# Redesigning a minibinder for carbon monoxide dehydrogenase

The surface covered by this binder is largely hydrophobic: a helix lined with leucine and phenylalanine, the strands beside it and a few loops, with charged residues along one edge. It belongs to carbon monoxide dehydrogenase from Solirubrobacter, and the sequence shown may be a single domain.

Target: MKIEQTFEVRAAADDVFAALNDLELIVPCLPGARITGREGDLFHGELHVMFARLNGSVEITHSDPVARVLHLHTGHHGAVISVAPRDGFAEVTAFADLAEVGGIALFGGLVQDLSGRLLRDFGACLSNKLQAAA

Starting binder, 80 residues in three helices: MSLVDDILVLALYVVRDDEEIAEEFMRRFIDIFKELRRMKSGESLRMAEKVRKFLKRLIEAFKRRRTSDFDYDALLRELD

Here is the predicted structure of the unmutated complex.
Amino acid sequence: MKIEQTFEVRAAADDVFAALNDLELIVPCLPGARITGREGDLFHGELHVMFARLNGSVEITHSDPVARVLHLHTGHHGAVISVAPRDGFAEVTAFADLAEVGGIALFGGLVQDLSGRLLRDFGACLSNKLQAAA
Amino acid sequence: MSLVDDILVLALYVVRDDEEIAEEFMRRFIDIFKELRRMKSGESLRMAEKVRKFLKRLIEAFKRRRTSDFDYDALLRELD
Repeated sequence: MKIEQTFEVRAAADDVFAALNDLELIVPCLPGARITGREGDLFHGELHVMFARLNGSVEITHSDPVARVLHLHTGHHGAVISVAPRDGFAEVTAFADLAEVGGIALFGGLVQDLSGRLLRDFGACLSNKLQAAA
Repeated sequence: MSLVDDILVLALYVVRDDEEIAEEFMRRFIDIFKELRRMKSGESLRMAEKVRKFLKRLIEAFKRRRTSDFDYDALLRELD
């Protein structure tokens, strides 16, 4: 199951890429999330939303500031994030290829729509955050 | 099933307090629940039960704070 999302951040591509490498900087744009610990490029976090509470970790497994490509891994899933400069904004592309086993394929369209909504809100928040810091 | 759990939490994260978005995703999850039951494998039935429990909690949460005439009890009956 391939999930690909593109969203805009109104900041320079290098500034957006640098921010994405600093998970403590971007976590306020993820309501209900907080970082609870860090070991180098491995970040531990907690997420609380409605009746759900999760603990997890995210590792930055690859970061190329020249190509503006970032690889993240949660222990279950990997994602590749790229940042491209555009006229007046940065375009961020997030790609994940989730395992297709049994009934999980039925969730594909749902996951695509949910992640799109989440990432558009995240992009708006990060835009405001980076503009305020400028 | 860890991936299913992640998907369900993602849904909560997007829906949060928006009743209109919640109603849309409740219907889509019910369709997935019914498809999983039709597959009748042990794994798909385990996924279906996770979806059912999640949906029951989600529907009941929005029923308590609804601001519309939406019939949440009809959705709960579809999970029986």

Every structure and binding outcome here is a computer prediction, with nothing measured. Each variant is built on the incumbent, the best design so far, and compared with it.

## Variant 1

With F25->L and E35->L, predicted binding is about unchanged. The binder's F25 spans target L110, D113, L114 and R117, while leucine reaches only L114. Position 35 touches target L106 either way. The smaller footprint seems tolerable here, but the starting design remains the incumbent.

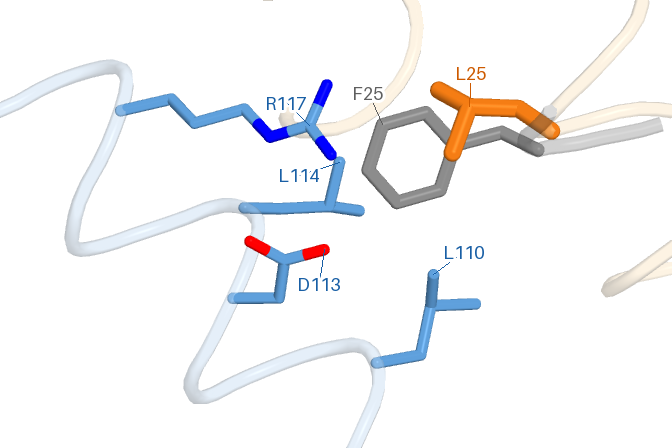
F25->L beside target L110, D113, L114 and R117, with the old side chain gray, the new one orange and the target's residues blue. The close-ups each come from a single predicted structure, whose polar contacts are dashed; the description keeps to bonds found in a majority of the models.

## Variant 2

Against the incumbent, V4->M, R28->V and R57->F likely lose on binding. Methionine gains contact with target V101 and F107, and position 57 stays against target F51. The binder's R28, however, makes a salt bridge to target D113 and a hydrogen bond to the G109 backbone. Valine can make neither, which plausibly explains the loss.

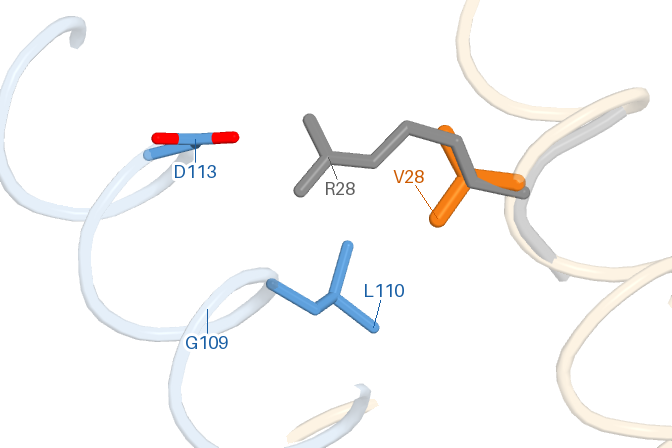
R28->V near target G109, L110 and D113.

## Variant 3

In the modelled complex, the variant with L12->F and V51->T binds less favorably than the incumbent. Leucine 12 nestles against target V49, F51 and A52, but the bulkier ring keeps only F51, and binder F54 and L58 lose touch with that residue. Crowding may be responsible, though the more polar threonine also only grazes target F107.

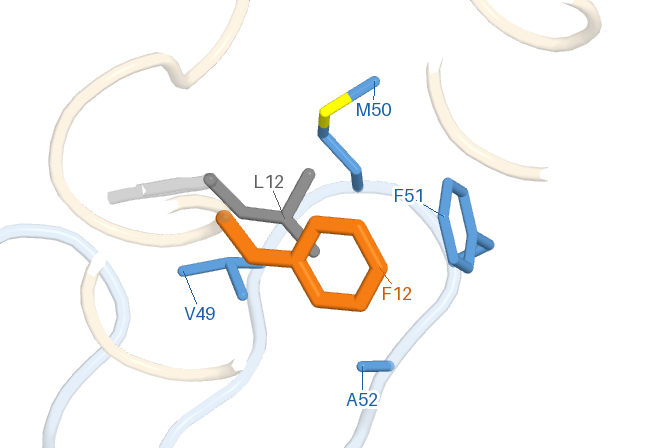
L12->F beside target V49, M50, F51 and A52.

## Variant 4

With E24->Q and F29->Q, predicted binding deteriorates sharply. Neutralizing binder E24 removes its salt bridge to target R117. Glutamine 29 keeps target L110 but loses F107, and puts a polar amide against a greasy patch. Either replacement could contribute.

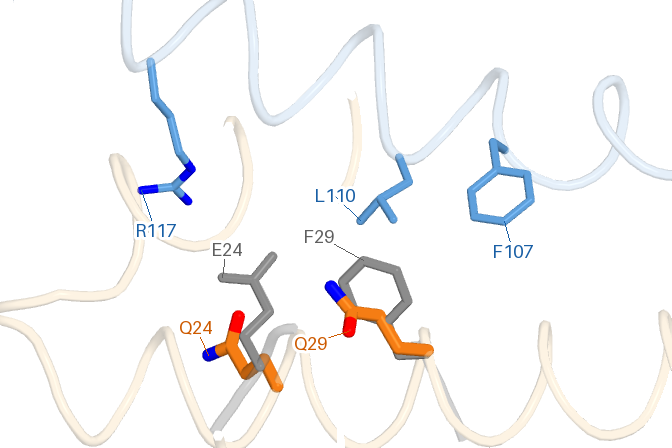
F29->Q and E24->Q with target F107, L110 and R117.

## Variant 5

Y13->N, R28->T and M47->L likely lose to the incumbent on binding by a wide margin. No reliable pose emerges, so only the old contacts offer clues. Binder Y13 lies among target L30, P31, L47, V49 and L118, hydrogen bonding to the backbone of the first two. Small, polar asparagine is probably a poor substitute. Threonine also cannot supply R28's salt bridge, while M47's contact is with target G103.

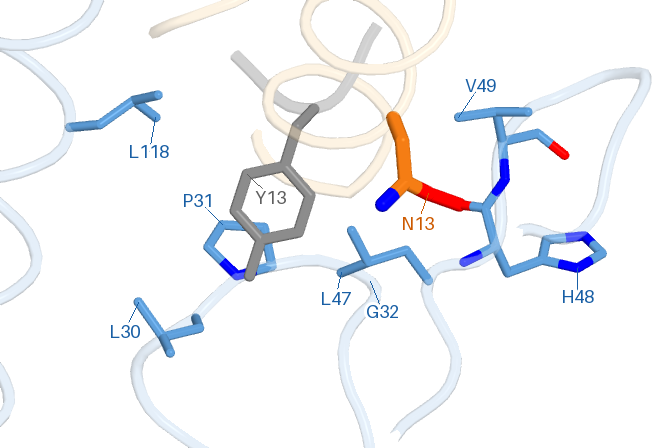
Y13->N among target L30, P31, L47, V49 and L118.

## Variant 6

The variant carrying L3->F, A11->L and R16->Q is computed to bind about as well as the incumbent. Phenylalanine keeps target L98 and I104 and adds H77, position 11 stays on target L114, and glutamine settles against target V49 and M50. The extra contact brings no clear benefit, so the incumbent stays.

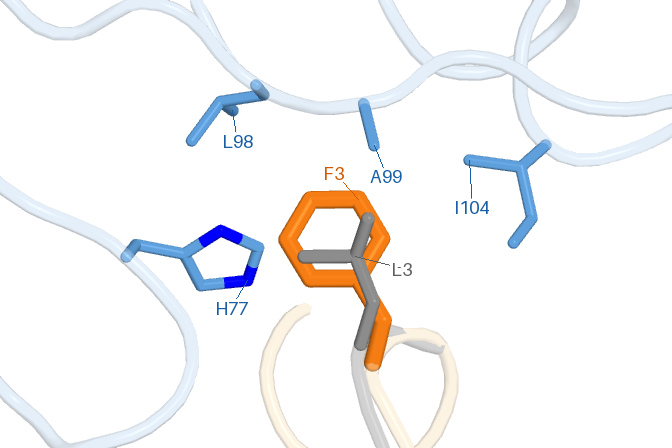
L3->F near target H77, L98, A99 and I104.

## Variant 7

With I7->W, L12->M and R16->I, predicted binding falls steeply. Tryptophan keeps target F107 and V111 and adds M1, L98 and I104, while binder L3 loses target L98. Both other replacements gain contact with target M50. The contacts do not explain so large a drop, though they show that touching more is no guarantee of a better fit.

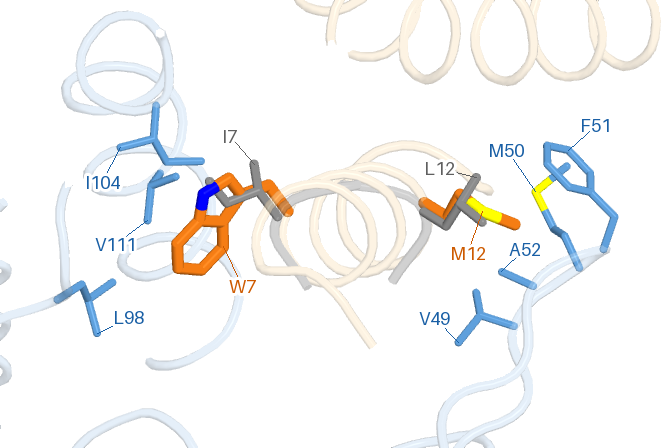
I7->W and L12->M with target V49, M50, F51, A52, L98, I104 and V111.

## Variant 8

Against the incumbent, L3->A and F62->Y likely lose on binding. Alanine retains target I104 but no longer reaches L98, and tyrosine barely brushes target M50, which the phenylalanine rests against. Thinner hydrophobic packing at both sites may account for the decline.

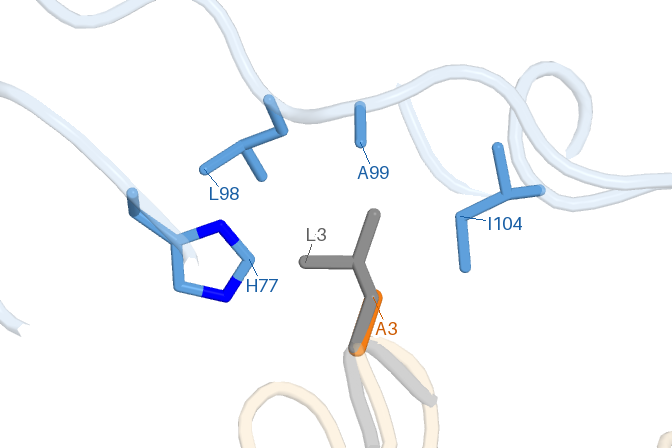
L3->A near target H77, L98, A99 and I104.

## Variant 9

In the model, the variant with D6->E and E24->Q binds about as favorably as the incumbent. The longer glutamate hydrogen bonds to target H76 and H77, while glutamine gives up the salt bridge to target R117. These effects may cancel, or both may be small. Neither replacement is kept, but the tie points toward F29->Q as the larger problem in variant 4.

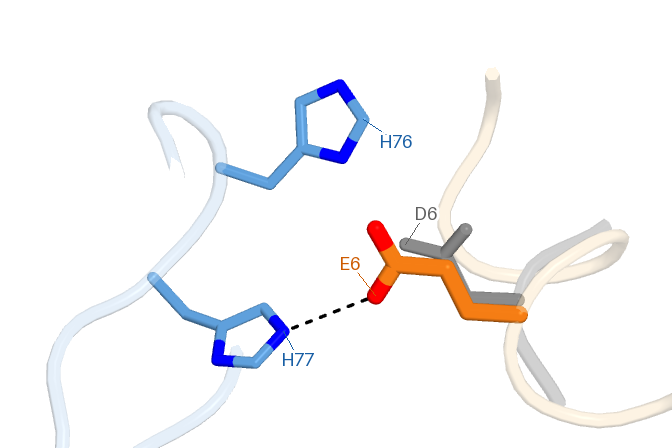
D6->E beside target H76 and H77.

## Variant 10

With D6->E and Y13->F, predicted binding improves. Phenylalanine keeps target L30, P31 and L47 but gives up V49, L118 and tyrosine's backbone hydrogen bonds, so those bonds appear dispensable. Glutamate only grazes target H76 and H77 this time, while binder R16 gains target P31 and M50. A plain ring may suit this hydrophobic site, though the contacts do not settle which replacement helps. Both carry forward in the new incumbent.

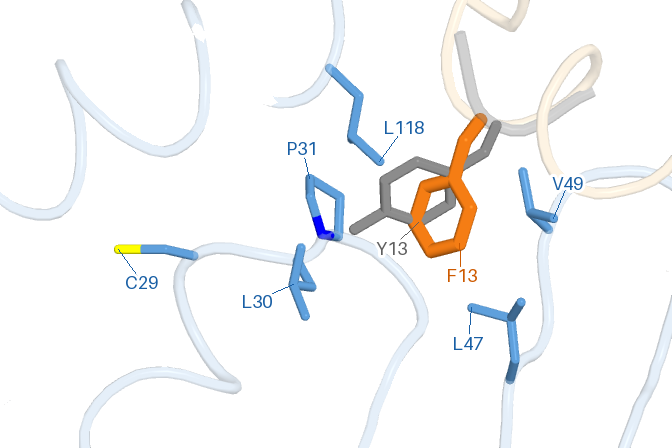
Y13->F among target C29, L30, P31, L47, V49 and L118.

## Variant 11

I21->D, M39->L and M47->T likely lose heavily to the incumbent on binding. Binder I21 lies against target R117, and both methionines reach target G103. None of the new side chains holds a steady contact, even the aspartate that might have paired with the arginine. Methionine's length may help it reach a glycine, which has no side chain to meet it halfway.

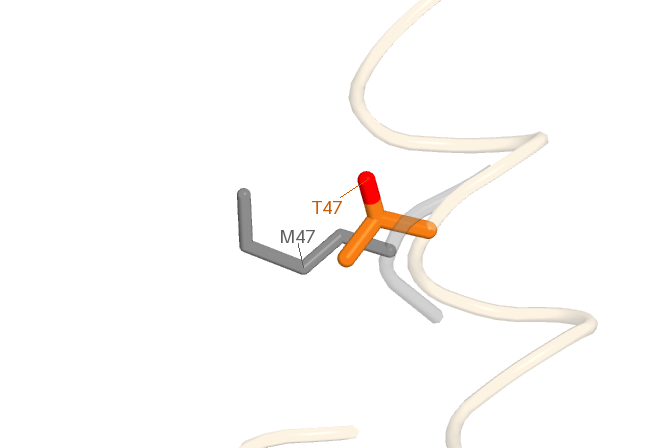
M47->T, with the old binder laid onto the new pose and no target residue close enough to draw.

## Variant 12

The variant with V4->L, E6->K and F54->L is predicted to bind less favorably than the incumbent. Leucine 4 adds target I104 to F107, and lysine only skims target T74 and H77. Position 54 still meets target F51, but binder L58 loses it, and binder L10 and A11 lose target L118 and L114, respectively. The packing seems to loosen, with no single clear cause.

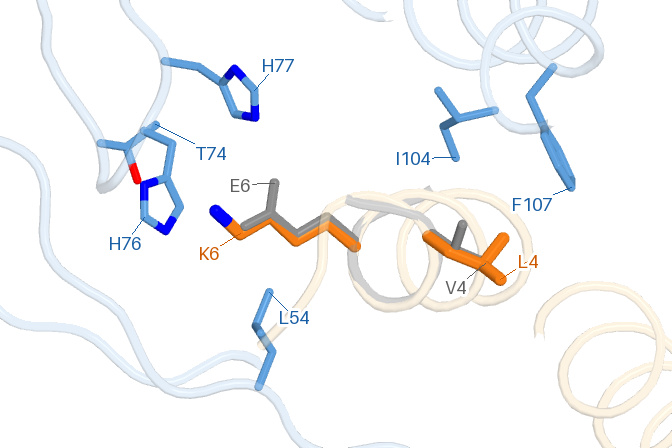
V4->L and E6->K with target L54, T74, H76, H77, I104 and F107.

## Variant 13

With L3->E, F13->V and F25->Y, predicted binding holds roughly level. Glutamate trades target L98 for H77, valine keeps target P31 and L47, and tyrosine loses target D113 but hydrogen bonds to R117. A smaller hydrophobic residue thus seems acceptable at 13, at least in this company. The incumbent is retained.

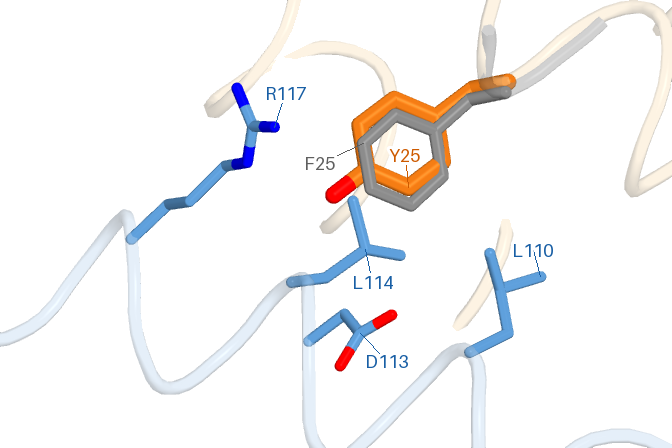
F25->Y beside target L110, D113, L114 and R117.

## Variant 14

Against the incumbent, L10->F, F13->E and R28->V likely lose badly on binding. The model finds no convincing pose. Binder L10 ordinarily fits against target L114, S115 and L118, where a ring may be too large. Glutamate brings charge to position 13's hydrophobic site, and R28's polar bonds are again impossible.

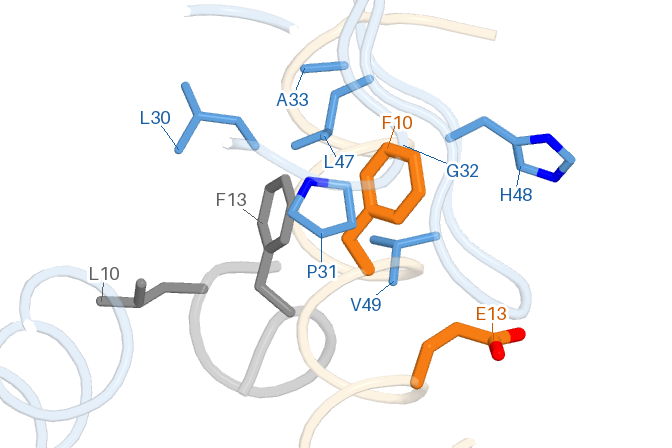
F13->E and L10->F laid onto the earlier design's pose, near target L30, P31, L47 and V49.

## Variant 15

In the model, the variant with F29->R and F54->A binds far less favorably than the incumbent. Its placement is uncertain. Arginine puts a charge where binder F29 meets target F107 and L110, and alanine removes the ring facing target F51. Both replacements might also weaken the binder's own core.

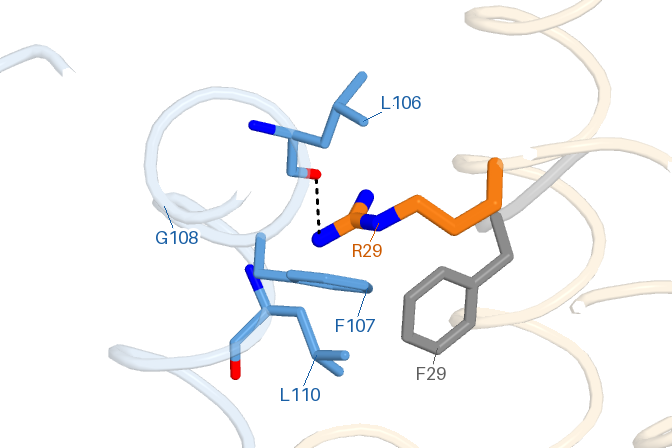
F29->R near target L106, F107, G108 and L110.

## Variant 16

With R16->L and F25->M, predicted binding drops sharply. No dependable pose remains. In the incumbent, R16 lies along target P31, V49 and M50, and F25 covers target L110, D113, L114 and R117. Since position 25 has tolerated leucine and tyrosine, suspicion leans toward R16->L, though it is not tested alone.

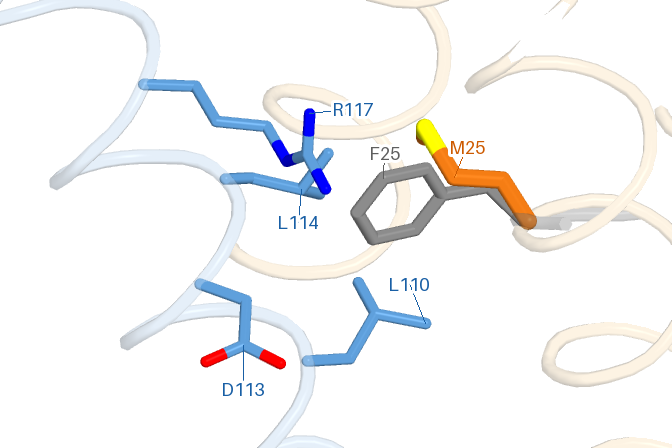
F25->M laid onto the earlier design's pose, beside target L110, D113, L114 and R117.

## Variant 17

R16->A, F25->L and L58->R likely fall far behind the incumbent on binding. Again the model cannot place the binder with confidence. F25->L is part of the tie in variant 1, making the others likelier causes: alanine lacks R16's reach, and arginine brings charge to where binder L58 meets target M50 and F51.

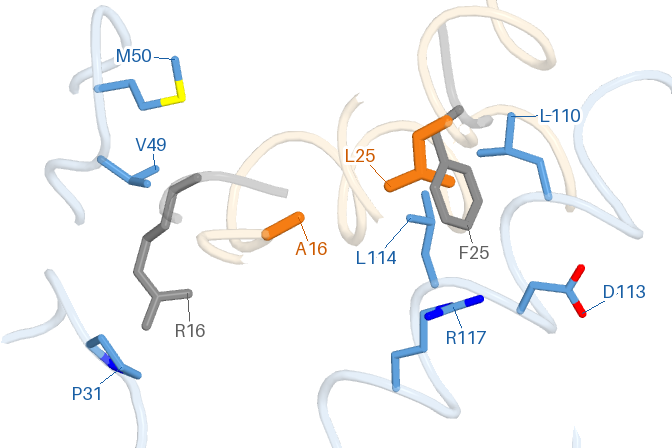
F25->L and R16->A laid onto the earlier design's pose, with target P31, V49, M50, L110, D113, L114 and R117.

## Variant 18

The variant with L12->A, F29->L and A61->E is computed to bind more favorably than the incumbent. Alanine only brushes target V49 and M50, while glutamate reaches target M50 and F51, and binder F54 gains target A52. Less bulk at 12 may let the third helix settle against this loop. Leucine 29 loses target F107 but keeps a hydrophobic contact with L110. The credit cannot be divided, and all three replacements are kept.

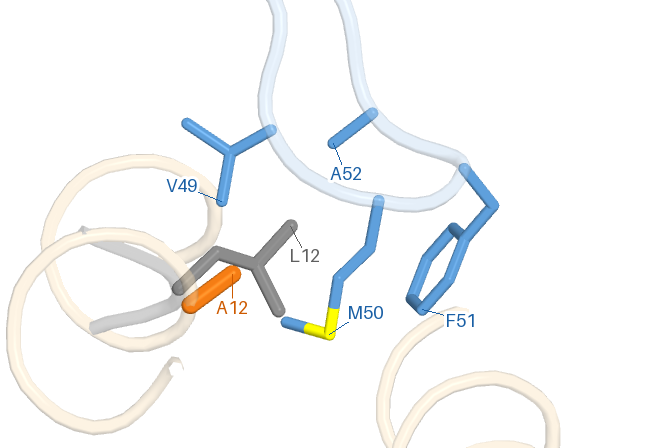
L12->A beside target V49, M50, F51 and A52.

## What the target wants

The best design overall is variant 18, which carries D6->E, L12->A, Y13->F, F29->L and A61->E. It has a confidently modelled interface and is predicted to bind better than the start.

Final binder: MSLVDEILVLAAFVVRDDEEIAEEFMRRLIDIFKELRRMKSGESLRMAEKVRKFLKRLIEEFKRRRTSDFDYDALLRELD

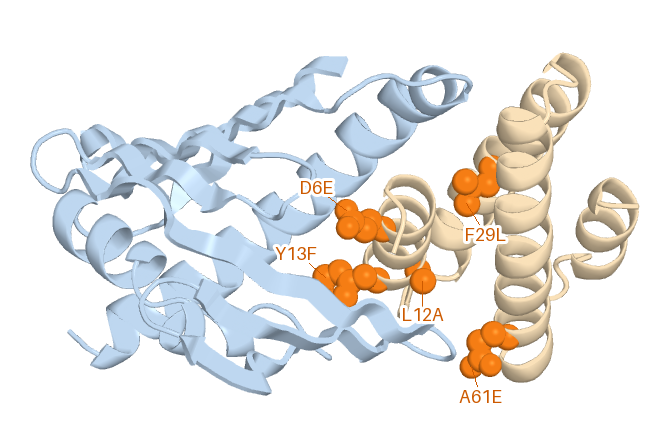
The final complex, with the target pale blue, the binder pale orange and the side chains that differ from the start as orange spheres.

The predictions favor hydrophobic cover for the target helix from G103 to L118, supplied by binder I7, L10, F25, L29, I32 and L36, with methionines 39 and 47 reaching G103. Position 29 does well as phenylalanine or leucine, and position 13, facing target L30, P31 and L47, as phenylalanine, with tyrosine or valine also workable. Around target M50 and F51, the favored arrangement is a small residue at 12, hydrophobic F54, L58 and F62, and the longer reach of E61.

At the edges, the models favor keeping binder R28 paired with target D113 and a long polar side chain at 16. The bridge from binder E24 to target R117 looks more negotiable. Because every variant combines replacements, these preferences are inferences. The things to avoid, by the same predictions, are strongly polar or charged residues at 13 and 29, extra bulk at 7, 10 and 12, and any shrinking of R28 or F54.